The target is a DUF1844 domain-containing protein from an Omnitrophica bacterium: MNFALFISSLGMQALMHLGEVVNPLTNKKETDLKQAKQTIDILEILEKKTKGNLDKKEEQILRDILYETRMKYIEKAGQQK

The starting antibody Fv, numbered sequentially along each chain, is: VH: QVQLVQSGAEVKKPGASVKVSCKASGYSFIFSEFHWVRQAPGQGLEWIGKIFPLFLYTHFNQKFEDRATLTVDRSTSTVYMELSSLRSEDTAVYYCAKSPGSYMHYWGQGTTVTVSS VL: DIQMTQSPSSLSASVGDRVTITCRTSGNVNNYLAWYQQKPGKAPKLLIYNANNLADAVPSRFSGSGSGTDYTLTISSLQPEDFATYYCQHDYSLTETFGGGTKVEIK

The predicted pose of the binder on its target:
Amino acid sequence: MNFALFISSLGMQALMHLGEVVNPLTNKKETDLKQAKQTIDILEILEKKTKGNLDKKEEQILRDILYETRMKYIEKAGQQK
Amino acid sequence: QVQLVQSGAEVKKPGASVKVSCKASGYSFIFSEFHWVRQAPGQGLEWIGKIFPLFLYTHFNQKFEDRATLTVDRSTSTVYMELSSLRSEDTAVYYCAKSPGSYMHYWGQGTTVTVSS
Amino acid sequence: DIQMTQSPSSLSASVGDRVTITCRTSGNVNNYLAWYQQKPGKAPKLLIYNANNLADAVPSRFSGSGSGTDYTLTISSLQPEDFATYYCQHDYSLTETFGGGTKVEIK
């Protein structure tokens, strides 16, 4: 396990809670916006705590994960109307 | 913007293998789910399987599990589908599709694979 | 695995007609259902996602409805460019499946 794999696993977990990826334990898509936001908040904490301490690859991966999960969260939260 | 460009047409003999490429551009490759779907002449769409480039995790339609292999090259943002032990009924157009999240929103142009004696 | 039954398998219609296509699933897919349009020699195009959401740049004459195991694609006023084959697809579970397709032909 390295940092890139660790943050990528959190990104995948956020997508599972956003209903974008099948949950491998249930083999079905499930949505839990509260858990999705909690996971995204963890990724944001990691971004702040690792600032200045990531190589270019790690920084790009974390940036992409945060962008994608935030955009999906906004989209799913808007669909609740 | 998002484009999926597939490799060219293939003609194969029964028992051979084929490897089709799908190059992605315009969006994050590693955080994307890629699907392969085929369509035999005059027939409907048939889902082959999918790959998560991030973990190299794959899942297949049971029909193809023994013969299909999905791989990635992260450096070129390319997904590959290899189908072995080809038969005439594998003659089809093979599509890659990208799902930013839920659905196959982006499709490649298709790759015709012909299996004949 | 969840099986998808589309009906009808083909239909003939005139420009301006209201067209309705149904998709029944063997198990509940919880609105994780999409509709695709495919013209000959072309890749499929996403029309509807999550059962009732219109994809970008898709005309408003297309709509999706339904829930549970019964889903419907409606074209409110058929246009010449709508003569195509339509497929439903679920991505609710790990193994995904397409319906058999509905060919919409000019009458």

All structures and binding changes here come from computer prediction, and none has been measured.

Does VL Tyr32Trp make the antibody bind more tightly? No, predicted binding is far weaker. In CDR-L1, Tyr32 rests against target Gly19 and Lys29 and hydrogen bonds to Thr31. Tryptophan brings a larger ring and no hydroxyl, but the complex cannot be modelled reliably, so the cause stays uncertain.

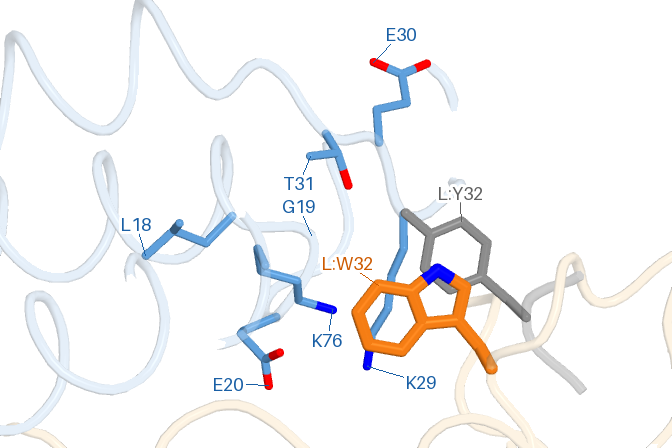
VL Tyr32Trp near target Gly19, Lys29 and Thr31, with the old side chain gray, the new one orange and target residues blue. Dashes in these pictures mark polar contacts in a single prediction; the discussion ignores those that don't recur across predictions.

Is VL Asn53Asp/Asp91Gly/Leu94Phe a better binder than the parent sequence? No, it is predicted to bind worse. Asn53 only grazes target Gln79, but the other two positions hold a target loop from CDR-L3: Asp91 forms a salt bridge with Lys29, and Leu94 lies against Val22. Removing that charge pair could be costly, though with three replacements and no dependable structure, none can be singled out.

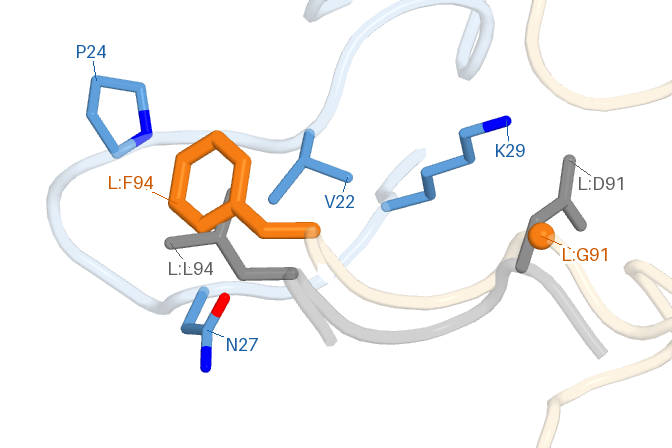
VL Leu94Phe and Asp91Gly with target Val22, Pro24, Asn27 and Lys29.

If the parent sequence acquires VH Gly101Ser, which way does binding move? Upward, according to the prediction. In CDR-H3, the glycine hardly reaches target Glu20, whereas serine sits against it and forms a hydrogen bond. A small hydroxyl suits a carboxylate, which may explain the gain, even though neighboring VH Ser102 gives up its own bonds to Glu20 in this model. This design becomes the parent sequence.

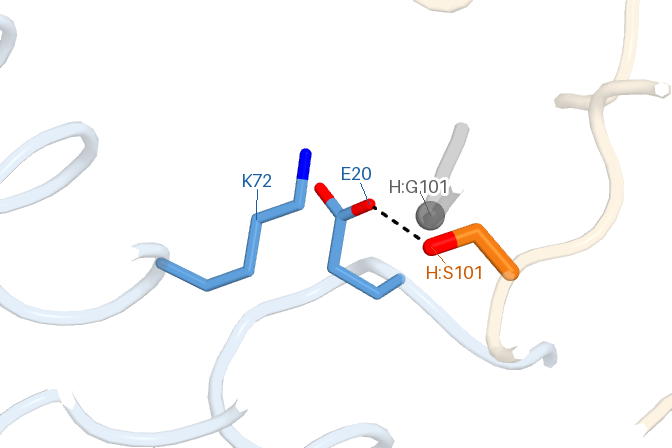
VH Gly101Ser with target Glu20 and Lys72.

Where does VH Ser32His stand relative to the parent sequence? Behind it in predicted binding. This CDR-H1 serine just brushes target Met12, and histidine just brushes Glu68. Meanwhile VH Phe31 loses Met12, VH Pro100 loses Glu68, and VH Tyr103 loses its hydrogen bond to Lys72. The larger ring may disturb its neighbors while adding little itself.

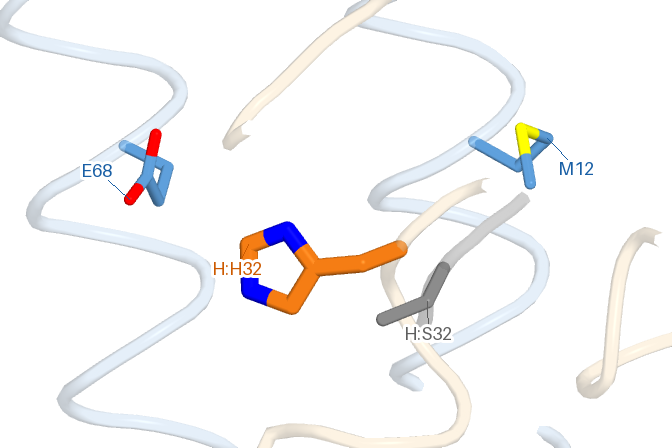
VH Ser32His with target Met12 and Glu68.

What does VH Phe55Tyr do to binding? It enhances it, as modelled. In the current parent sequence, this CDR-H2 phenylalanine makes only glancing contact with target Ser9, while tyrosine settles against Met12. Aromatic rings pair well with methionine, so better packing is a plausible reason, and no hydrogen bond to the target appears for the added hydroxyl. The replacement is carried forward.

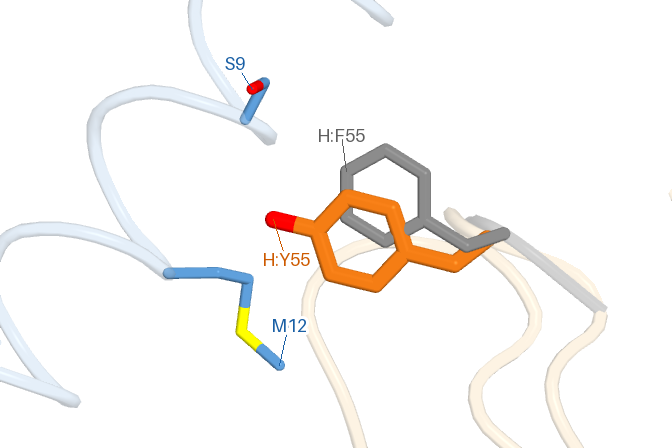
VH Phe55Tyr with target Ser9 and Met12.

Does VL Tyr32Trp tighten binding in this updated parent sequence? No, predicted binding is much weaker. Tyrosine here leans on target Lys29, while tryptophan reaches Gly19, Lys29, Thr31 and Lys76. The contacts do not explain the loss, and they show that touching more of the target need not make a better design.

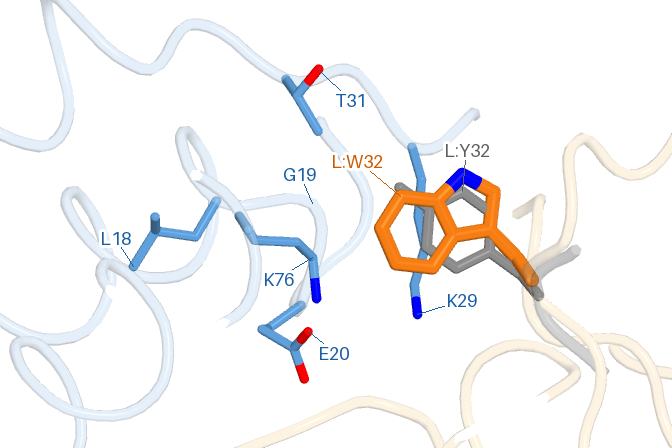
VL Tyr32Trp with target Gly19, Lys29, Thr31 and Lys76.

Is VH Glu33Phe/VL Tyr32Trp/VL Asn53Arg an improvement? No, it is expected to bind far worse. Phe33 gains packing on target Val21, Trp32 meets Gly19 and Lys29, and position 53 trades a hydrogen bond to Glu75 for contact with Gln79. The antibody also shifts, taking VH Ile30 off target Leu5 and Ser8. Trp32 is a suspect because it fares so poorly alone, but the other replacements cannot be judged separately.

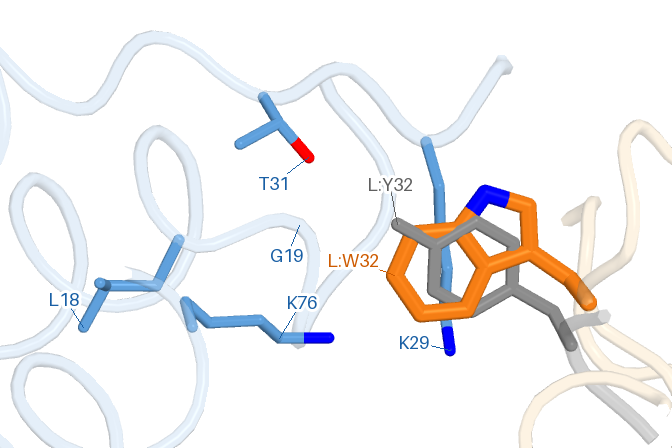
VL Tyr32Trp with target Gly19, Lys29, Thr31 and Lys76.

Which way would VL Tyr49Phe/Tyr92Arg/Leu94Gly move binding? Sharply downward, by prediction. Framework Tyr49 hydrogen bonds to target Glu75, Tyr92 lies along Lys28, and Leu94 covers Val22 and Asn27. The design removes a hydroxyl, puts positive charge near target lysines and strips away a hydrophobic side chain. Any of these could hurt, and no trustworthy structure emerges to tell them apart.

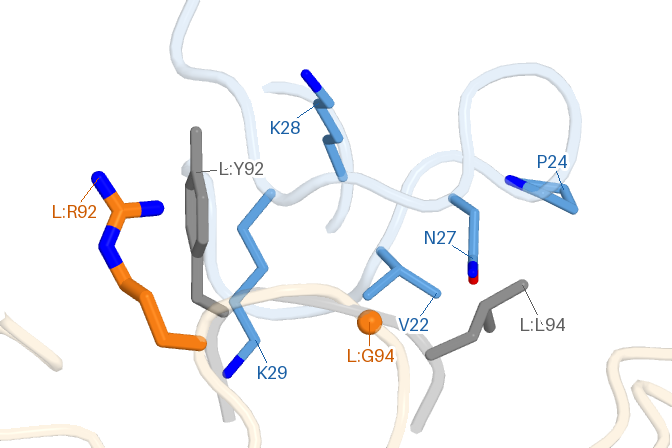
VL Tyr92Arg and Leu94Gly with target Val22, Asn27, Lys28 and Lys29.

How does VL Asp91Ser compare with the parent sequence? Its predicted binding falls behind. Serine keeps the backbone hydrogen bond to target Lys29, but an ordinary hydrogen bond takes the place of the salt bridge. VH Ser101 and Tyr103 also lose their bonds to target Glu20. This suggests that the lysine is better served by a negative charge than by a neutral polar partner.

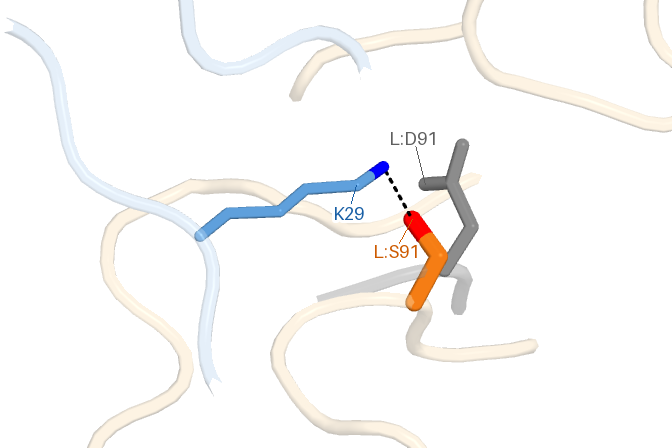
VL Asp91Ser with target Lys29.

What is the consequence of VH Pro100Arg? Greatly reduced binding in the prediction. Proline sits against target Glu68, and arginine, despite its complementary charge, scarcely touches that residue. VH Ile30 also comes away from target Leu5 and Ser8. Proline's compact, rigid ring may hold CDR-H3 in a shape that a long, flexible side chain does not maintain.

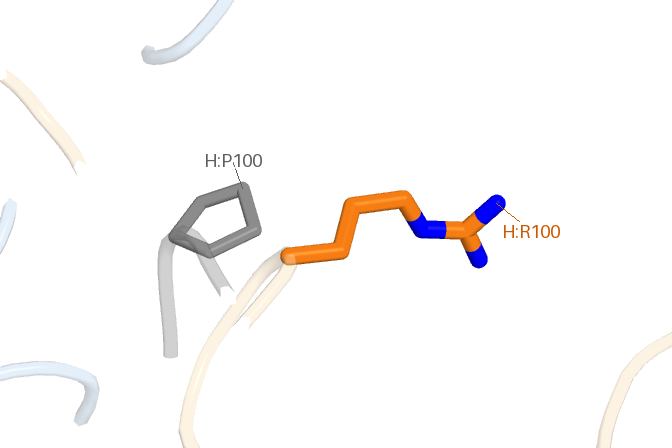
VH Pro100Arg, with the old binder laid onto the new pose and no target residue close enough to draw.

Does VH Ser28Gly/VH Tyr103Phe/VL Leu94Ala bind more tightly? No, computed binding is far weaker. Gly28 loses a faint contact with target Asp64, Phe103 lacks the hydroxyl that bonded to Glu20 and Lys72, and Ala94 keeps Asn27 but no longer reaches Val22. The antibody shifts on the target as well. The lost polar bonds and lost packing are both plausible causes.

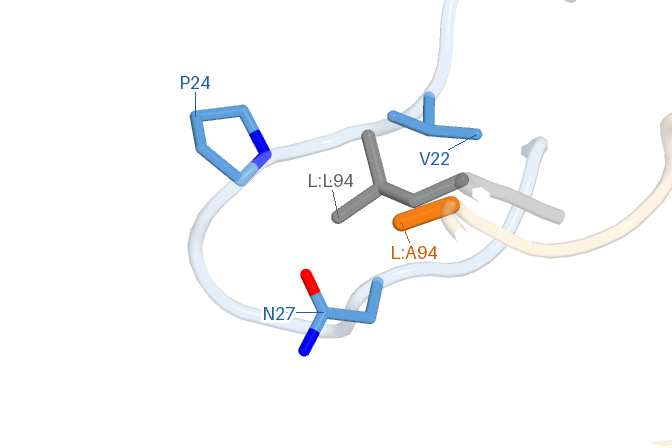
VL Leu94Ala with target Val22, Pro24 and Asn27.

Is VH Phe31Leu a better binder? No, it is predicted to be much worse. Leucine touches the same target residues as phenylalanine: Gly11, Met12, Leu15, Ile65 and Glu68. Around it, however, VH Tyr27, Ile30 and Leu54 each lose a contact. The broad aromatic ring probably fills this largely hydrophobic patch of helical surface more fully and helps seat its neighbors.

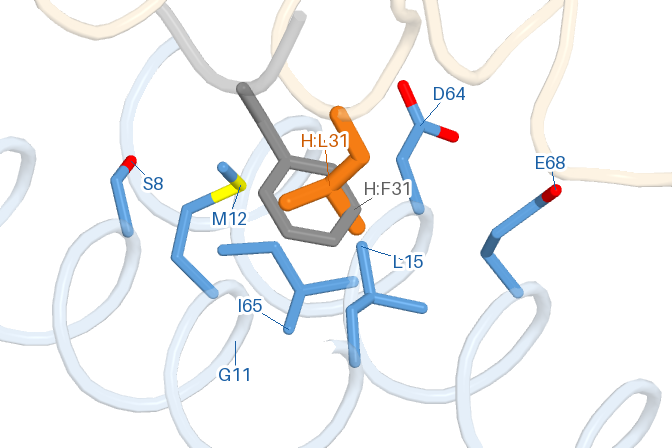
VH Phe31Leu with target Gly11, Met12, Leu15, Ile65 and Glu68.

Where would VH Ser102Arg send binding? Steeply downward, the model indicates. Serine shares a backbone hydrogen bond with target Glu20 and also bonds to Lys29. Arginine loses both and brings its positive charge close to Lys72, while VH Ser101 lets go of Glu20. Repulsion and added bulk likely combine to upset this polar cluster.

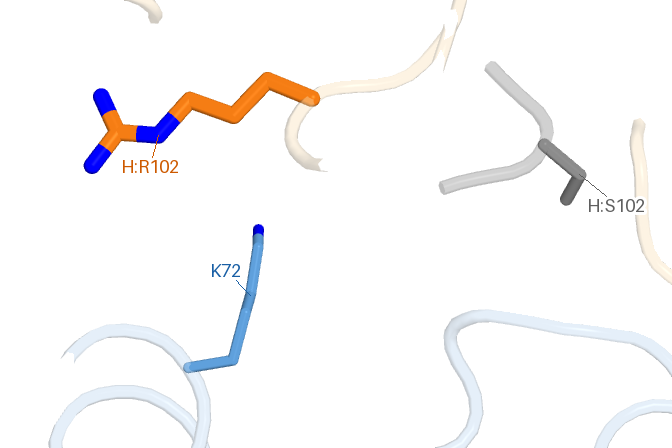
VH Ser102Arg near target Lys72, with the old binder laid onto the new pose.

Where does VH Tyr27Arg rank against the parent sequence? Far behind in predicted binding. The CDR-H1 tyrosine lies against target Asp64, but arginine forms no salt bridge with that acid and only skims Tyr67. VH Ile30 slips off target Leu5 and Ser8, and VH Phe31 off Met12. The ring's packing seems more useful here than an opposite charge.

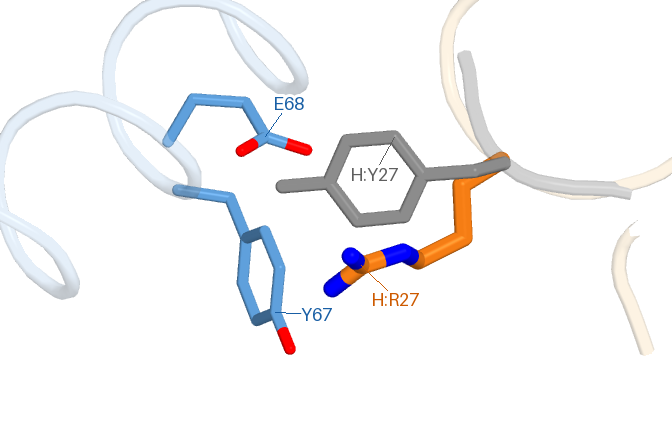
VH Tyr27Arg near target Tyr67 and Glu68, with the old binder laid onto the new pose.

What effect does VL Tyr32Thr have? Predicted binding is heavily reduced. Threonine keeps a hydroxyl but lacks the ring that rests on target Lys29, and the resulting complex is too uncertain to interpret. Since both a larger and a smaller side chain fare badly, this site appears to favor tyrosine's particular shape.

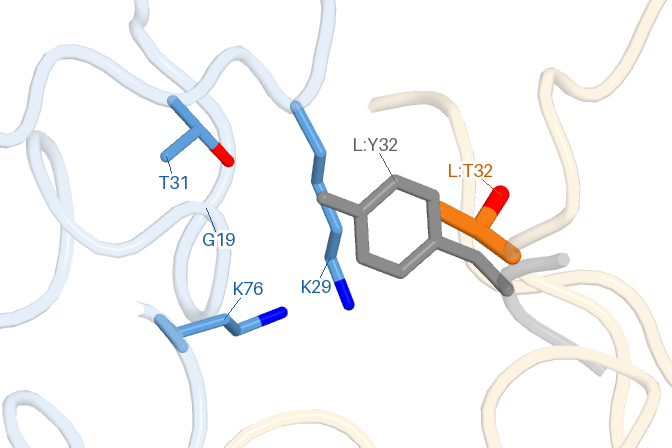
VL Tyr32Thr with target Gly19, Lys29, Thr31 and Lys76.

Does VH Ser99Asp/VL Asn31Gly/VL Asn53Arg bind more tightly than the parent sequence? Yes, it is predicted to. In CDR-L2, Asn53 hydrogen bonds to target Glu75, while arginine lies against that residue and bonds to its backbone. Position 31 has no consistent target contact before or after, and Asp99 brings an apparently unfavorable negative charge near target Glu68. Arg53 offers the most visible explanation, but no design tests it alone. All three replacements are carried forward.

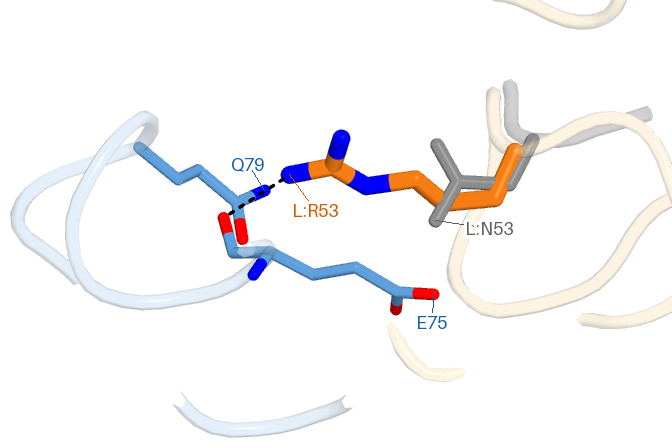
VL Asn53Arg with target Glu75 and Gln79.

Is VH Ser32His an improvement on this new parent sequence? No, it is predicted to bind far worse. Histidine again swaps a marginal contact with target Met12 for one with Glu68. VH Tyr27 gains target Gln60, but VH Ile30 loses Ala4 and VH Tyr103 loses its bond to Glu20. In both backgrounds, the harm seems to come indirectly, through other residues.

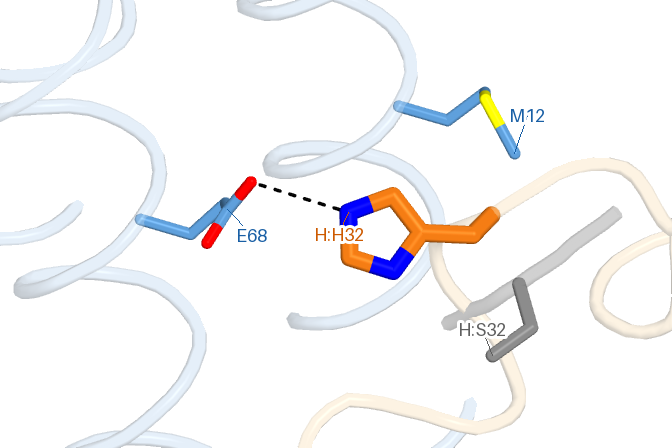
VH Ser32His with target Met12 and Glu68.

The best design carries VH Phe55Tyr/Ser99Asp/Gly101Ser and VL Asn31Gly/Asn53Arg. Its predicted binding is far better than that of the start, with moderate confidence in the modelled interface.

Its sequence is: VH: QVQLVQSGAEVKKPGASVKVSCKASGYSFIFSEFHWVRQAPGQGLEWIGKIFPLYLYTHFNQKFEDRATLTVDRSTSTVYMELSSLRSEDTAVYYCAKDPSSYMHYWGQGTTVTVSS VL: DIQMTQSPSSLSASVGDRVTITCRTSGNVNGYLAWYQQKPGKAPKLLIYNANRLADAVPSRFSGSGSGTDYTLTISSLQPEDFATYYCQHDYSLTETFGGGTKVEIK

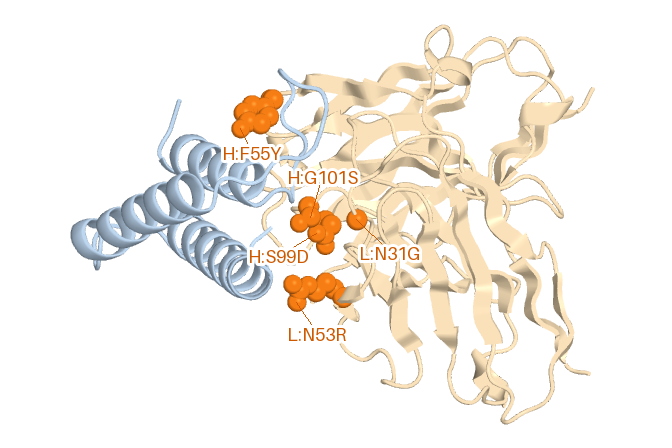
The final complex, with the target pale blue, the binder pale orange and side chains that differ from the start as orange spheres.

On the target's helices, the predictions favor aromatic and hydrophobic packing: VH Phe31 on the patch around Met12, Leu15 and Ile65, VH Tyr55 on Met12, and VH Tyr27 against Asp64. VH Ile30 and Leu54 extend this surface to target Leu5 and Ser8. In CDR-H3, they favor proline at 100 and small serines at 101 and 102, which join VH Tyr103 in hydrogen bonding to target Glu20.

Target Lys29 appears to want an acid at VL 91 and tyrosine at VL 32. The best design also keeps VL Tyr92 and Leu94 on that target loop, with VL Tyr49 and Arg53 at target Glu75, although none of these positions is tested alone.

The predictions argue against arginine at VH 27, 100 or 102, even with target acids nearby. They also disfavor histidine at VH 32, leucine at VH 31, a neutral serine at VL 91, and tryptophan or threonine in place of VL Tyr32.